# Mutating a minibinder against UPF0102 protein RT761_00070

Target, UPF0102 protein RT761_00070 from Atribacterota: MESTSKRIGQMGEEIASRIVTRRGKMKIIERNYRSRIGEIDIIARDRNTLVFIEVKTRAVLNAGFPEDSVTQYKQEKIRKVALYYLMSHGYNPNSIVFRFDVVSITFTGNDFAHPSIKYYKNAF

Starting minibinder: DDDPRRNLTSKDLLHDFVEELAEERGVSVAAYRAELAGDEGLRRRVVREFFAAVILMDPSEDVVAEFAEELR

Folding the sequences together gives this model.
């Protein structure tokens, strides 16, 4: 039996991947990339740009407190994992174009049919 | 800078899903939407497929009815 937090995270990742492909017209390269130093939720290609995407999913009691930012600690970690990914796959980090995006998905109360969804390009 | 993804709802995602289904069937989106508009049973089935595949939940009857009306 999966926890509520884990199930909500899975819902958010599926929603995010659909947005990335259908609305963003991006090609998903990998989901849930894991390394010894951390994880990246979605890695995609937007034409000639590699896009590293953090999916932030949460359930709140009411819609009055949306915090969409990724903490500085998490940003630094994602940057390190992205660098590791680039080097591990033969990219030169100094010559490849890449960016970091955030998808913020908020469910209010027990209403999982009507999430609030926001996409932040170049979020950090 | 004009990013159509910025502020989306699950109904926006339902419309994207309908476009995907039309592509899979090899018909125009307009033709498939016309078919949906005329067939309540089809609308309800598509809405249930959407929730199963995209939202990952089993929707209540009230939710199904709400989203099926979006496809009328």
């Amino acid at each position: 039996m999966e926890s509520t937090s884990k199930r909500i995270g899975q819902m958010g990742e599926e929603i995010a991947s659909r947005i990335v492909t259908r609305r963003g017209k991006m090609k998903i390269i990998e989901r849930n990339y894991r390394s010894r130093i951390g994880e990246i939720d979605i890695i995609a290609r937007d034409r000639n740009t590699l896009v590293f995407i953090e999916v932030k999913t949460r359930a709140v009691l009411n819609a009055g407190f949306p915090e969409d930012s990724v903490t500085q600690y998490k940003q630094e970690k994602i940057r390190k994992v992205a660098l590791y990914y680039l080097m591990s796959h033969g990219y030169n980090p100094n010559s490849i174009v890449f960016r970091f995006d955030v998808v913020s998905i908020t469910f209010t109360g027990n209403d999982f049919a009507h999430p609030s969804i926001k996409y932040y390009k170049n979020a950090f | 800078d004009d990013d159509p993804r910025r502020n989306l709802t699950s109904k926006d995602l339902l419309h994207d899903f309908v476009e995907e289904l039309a592509e899979e069937r090899g018909v125009s989106v307009a033709a498939y939407r016309a078919e949906l508009a005329g067939d309540e049973g089809l609308r309800r089935r598509v809405v249930r497929e959407f929730f199963a595949a995209v939202i990952l939940m089993d929707p209540s009857e009230d939710v199904v009815a709400e989203f099926a009306e979006e496809l009328r």

All structures and binding effects described here were predicted by computation, not measured in experiments.

## 1. L8F/I55G

Binder loop residue L8 lay against target I19, R23 and I117, while binder I55 touched target I15. The variant outperformed the start in silico by a wide margin and became the reference. F8 kept leucine's partners and its backbone hydrogen bond to target I117. G55 only grazed target M11, while binder V54 moved onto target I15 and binder L56 onto target F112 and A113. Fuller packing by the ring, the rearranged loop, or both could explain the gain.

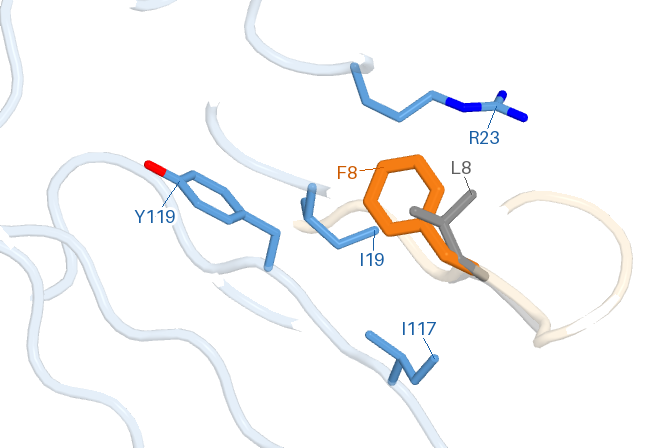
L8F, with the old side chain gray, the new one orange, and target I19, R23, I117 and Y119 blue. The close-ups each come from a single predicted structure, whose polar contacts are dashed; the text goes by what most predictions agree on, which may be fewer bonds.

## 2. N7M/D16W

Binder N7 brushed target I117 and K118; D16, in binder helix 1, touched target R22 and formed a salt bridge with R23. The pair was predicted to be severely damaging. No reliable bound arrangement emerged, plausibly because a bulky neutral ring had replaced an acid beside arginines.

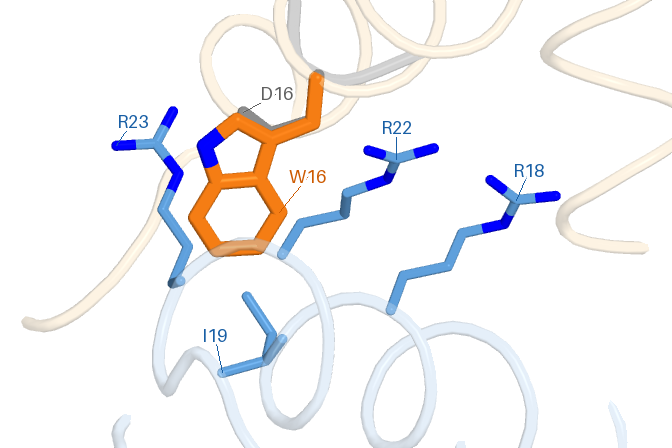
D16W, overlaid on the reference pose, with target R18, I19, R22 and R23.

## 3. N7E/V54I

Binder N7 made only glancing contact, and V54, in helix 3, rested on target I15. These mutations were predicted to be advantageous and were carried into the reference. E7 packed against target K118, while I54 stayed on I15. Either an acid near the lysine or a larger hydrophobic side chain may have helped.

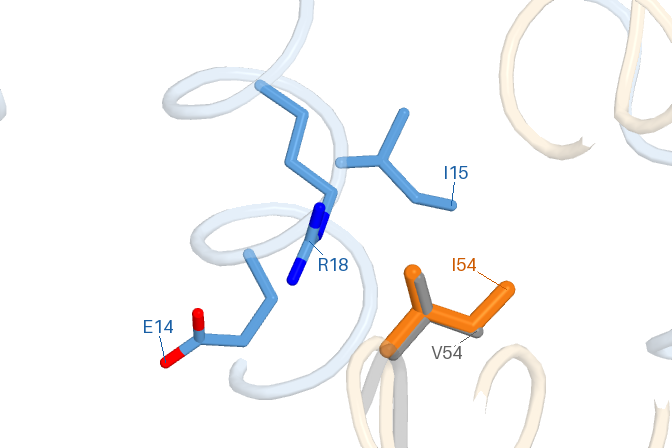
V54I beside target E14, I15 and R18.

## 4. L13M/F67Y

L13, in binder helix 1, sat among target I15, I19 and I117; F67, in helix 4, leaned on target H114. The variant underperformed markedly in silico. M13 traded target I117 for R18, and Y67 kept H114 while adding a hydrogen bond to the target A113 backbone. Methionine may have fitted the isoleucine cluster less well, although its effect was not isolated.

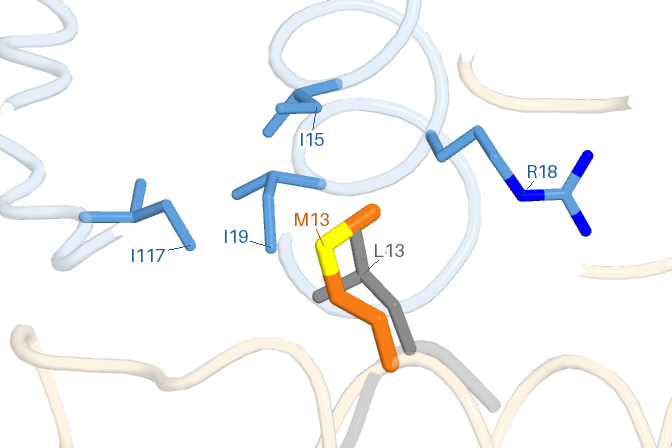
L13M among target I15, R18, I19 and I117.

## 5. F51Q/F67W

Binder F51, in helix 3, touched target A113, and binder F67 touched target H114. Predicted binding suffered heavy damage. Q51 had no lasting contact, W67 shifted to A113, and binder L56 left target F112. The original phenylalanines probably matched this target loop better than a polar amide and a larger ring.

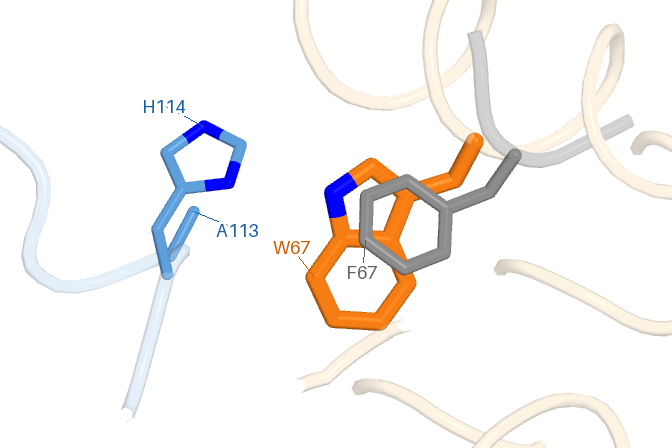
F67W near target A113 and H114.

## 6. L13F/L56E

Binder L13 contacted the target isoleucine cluster, and binder L56 covered target F112 and A113. In silico, the variant greatly underperformed the reference. Neither F13 nor binder I54 packed on target I15 any longer, and E56 turned to a salt bridge with target R7. The new ion pair apparently could not compensate for lost nonpolar packing.

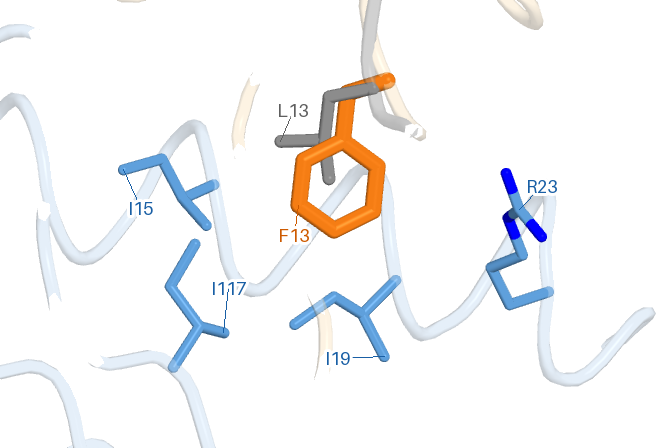
L13F with target I15, I19, R23 and I117.

## 7. S28D/L56F

Binder loop residue S28 had no stable partner, whereas L56 lay on target F112 and A113. The mutations were predicted to be tolerated, and the reference stood. D28 stayed out of contact and F56 kept leucine's partners, suggesting room for either hydrophobic side chain.

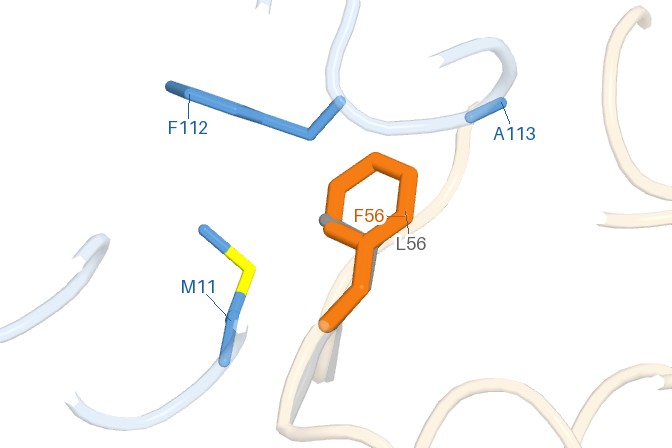
L56F beside target M11, F112 and A113.

## 8. D1K/D58E

Neither D1 nor D58, both in binder loops, consistently touched the target. The variant matched the reference in silico and was not adopted. K1 and E58 also lacked partners, which probably explained why even a charge reversal mattered little.

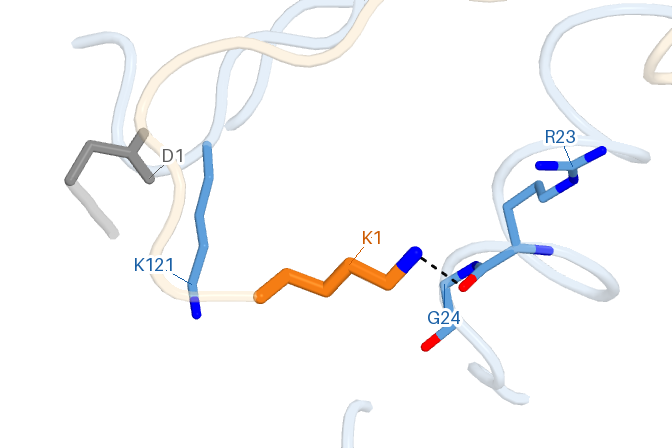
D1K, with the old binder overlaid on the new pose, near target R23, G24 and K121.

## 9. E20D/F51V

E20, in binder helix 1, formed a salt bridge with target R18, and binder F51 met target A113. Shortening both was predicted to be damaging. D20 paired with target R22 instead, binder E23 lost its bridge to that arginine, and V51 lost steady contact. Binder D12 gained a bridge to target R23, seemingly too little to offset these losses.

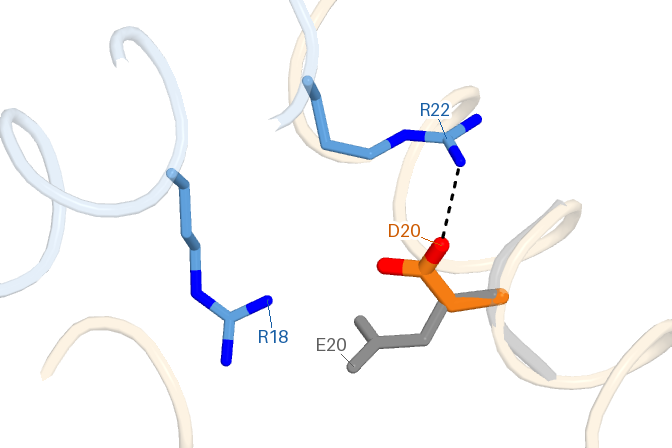
E20D with target R18 and R22.

## 10. D16K/E20Y

Binder D16 and E20 formed salt bridges with target R23 and R18, respectively. The variant underperformed severely in silico and could not be placed reliably on the target. Removing both acids and adding a positive charge likely spoiled the match to the target's arginine-rich helix.

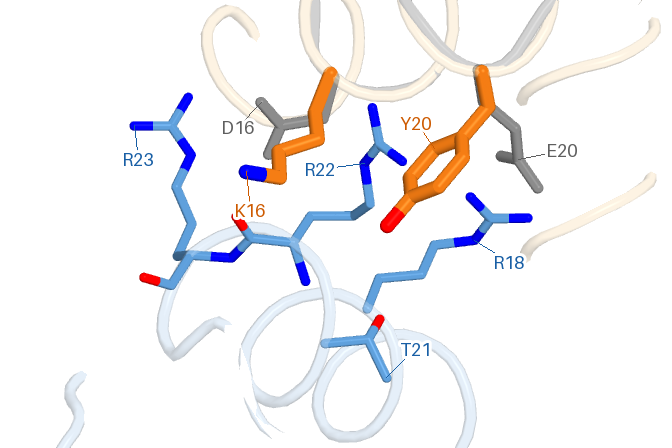
D16K/E20Y, overlaid on the reference pose, with target R18, T21, R22 and R23.

## 11. E7D/F67K

Binder E7 rested against target K118, and binder F67 against target H114. This combination was predicted to be damaging. Both new side chains only skimmed the target; binder V63 also left target A113, and binder E66 lost its hydrogen bond to H114. Shorter reach at position 7 or a loosened helix 4 may have outweighed new contacts from binder S10 and D12.

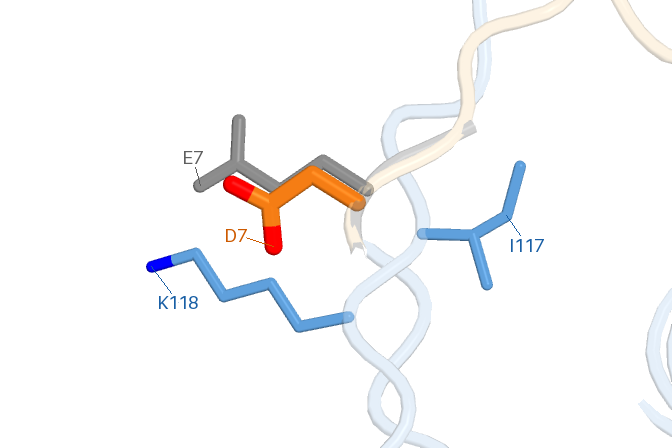
E7D beside target I117 and K118.

## 12. F51H/I54Y

In binder helix 3, F51 contacted target A113 and I54 contacted target I15. The variant underperformed by a wide margin in silico. H51 scarcely reached A113, Y54 moved to target R18 and R22, and binder L13 also lost I15. Tyrosine may have been too large for the site, shifting its neighbours.

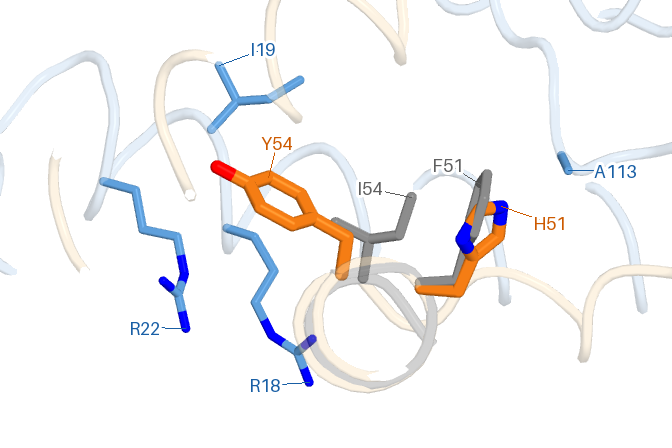
F51H/I54Y, with the old binder overlaid on the new pose, near target R18, I19, R22 and A113.

## 13. F8V/E66L

Binder F8 packed against target I19, R23 and I117, while E66, in helix 4, hydrogen-bonded to target H114. The predicted damage was large. V8 kept its backbone bond but lost R23, and L66 hardly touched H114. Reduced bulk at position 8 and the missing polar bond were both plausible causes.

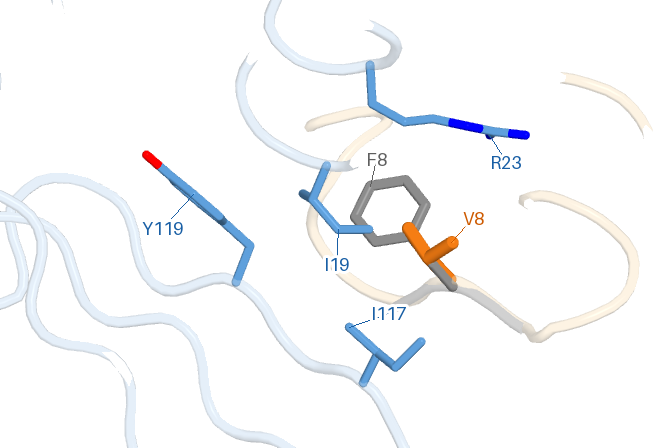
F8V with target I19, R23, I117 and Y119.

## 14. F8W/L13S

Binder F8 and L13 shared target I19 and I117 as partners. Mutating them together was predicted to be highly damaging. The model found no dependable binding geometry. Serine probably left the hydrophobic cluster poorly covered, and tryptophan may have crowded it.

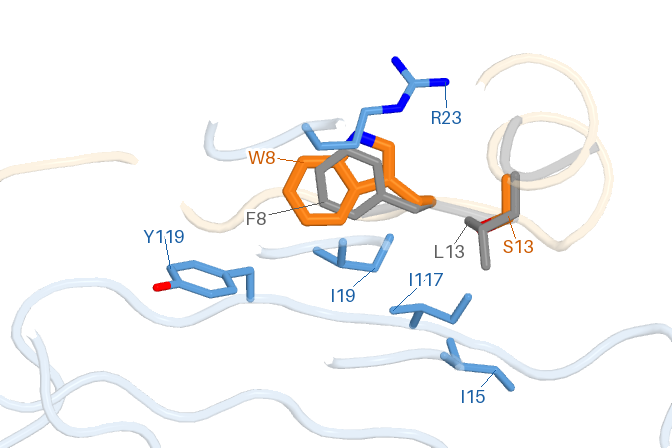
F8W/L13S with target I15, I19, R23, I117 and Y119.

## 15. R6V/G55K

Binder loop residue R6 shared a backbone hydrogen bond with target Y119, and binder G55 grazed target M11. The pair was predicted to be tolerated but was not kept. V6 preserved the bond, which needed no particular side chain. K55 reached target M11 and E14, while binder L13 lost target I19. Glycine thus seemed dispensable at position 55.

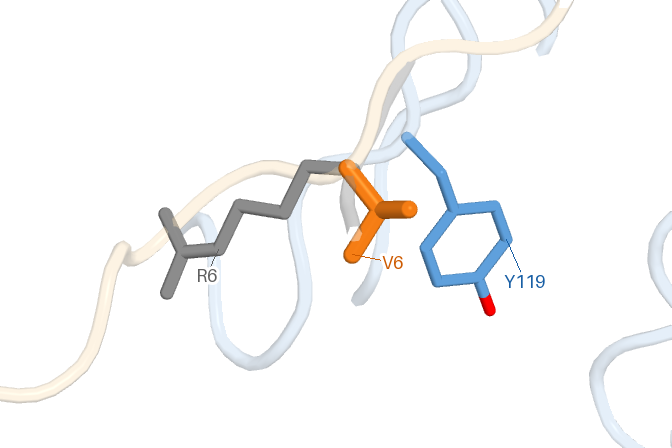
R6V opposite target Y119.

## 16. F8V/E66Y

Binder F8 lay on target I19, R23 and I117, and binder E66 bonded to target H114. The variant strongly underperformed in silico. V8 retained those partners this time, but Y66 touched H114 without a hydrogen bond, and binder R6, E7 and D12 lost links to target Y119, K118 and R23, respectively. Both F8V variants also removed E66, so the two effects could not be separated.

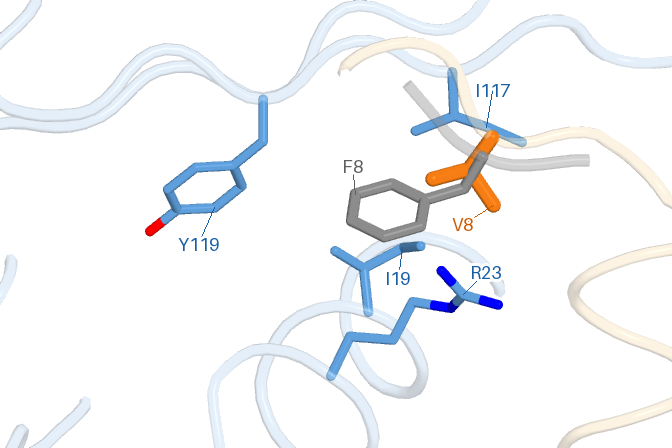
F8V among target I19, R23, I117 and Y119.

## 17. R45A/A53F

In binder helix 3, R45 had no persistent target contact, and A53 lightly touched target E14 and R18. The mutations were predicted to be very damaging. A45 remained out of contact and F53 packed against R18; these contacts did not explain the loss.

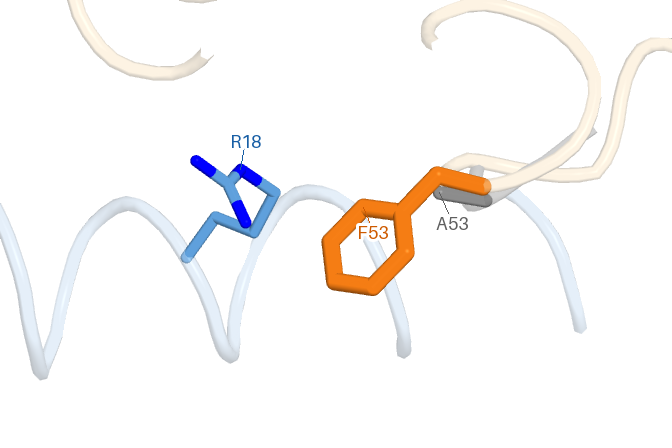
A53F next to target R18.

## 18. D12R/E23K

In binder helix 1, the D12 backbone hydrogen-bonded to target R23, and E23 formed a salt bridge with target R22. Reversing both charges was predicted to be severely damaging. No credible complex emerged, consistent with repulsion from the target arginines.

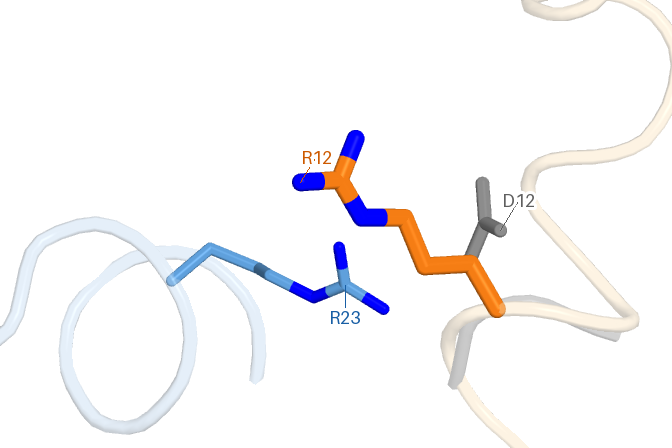
D12R, overlaid on the reference pose, with target R23.

## What the predictions favored

The best design was variant 3, carrying N7E/L8F/V54I/I55G, which far outperformed the start in silico.

Final sequence: DDDPRREFTSKDLLHDFVEELAEERGVSVAAYRAELAGDEGLRRRVVREFFAAIGLMDPSEDVVAEFAEELR

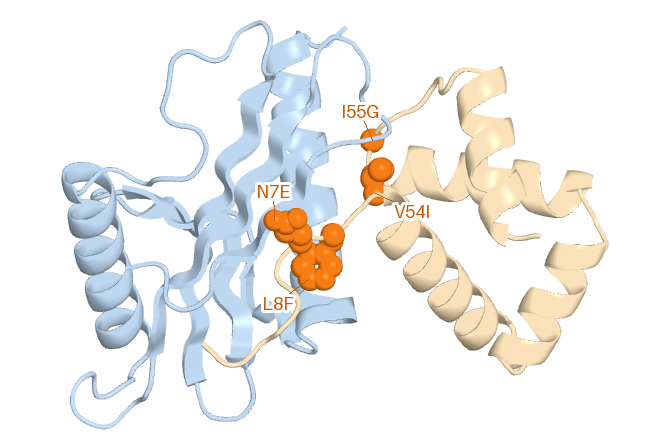
The final complex, with the target pale blue, the binder pale orange, and side chains that differ from the start as orange spheres.

Because mutations came in pairs, preferences at single positions remained inferences. The predictions favored well-fitted hydrophobic side chains over target I15, I19 and I117, supplied by binder F8, L13 and I54. Alongside these, they favored an acidic helix 1, with binder D16, E19, E20 and E23 forming salt bridges to target R18, R22 and R23.

The target loop from F112 to H114 was best served by binder F51, V63 and F67, leucine or phenylalanine at 56, and a hydrogen bond from E66. Along the target strand, binder positions 6 and 8 supplied backbone bonds to Y119 and I117, with glutamate at 7 reaching target K118.

Variants predicted to bind worse included those that put positive charge opposite the arginines, replaced binder F8, L13, F51, E66 or F67, or added aromatic bulk at 53 or 54. The substitutions tried at binder positions 1, 6, 28 and 58 were tolerated without predicted benefit.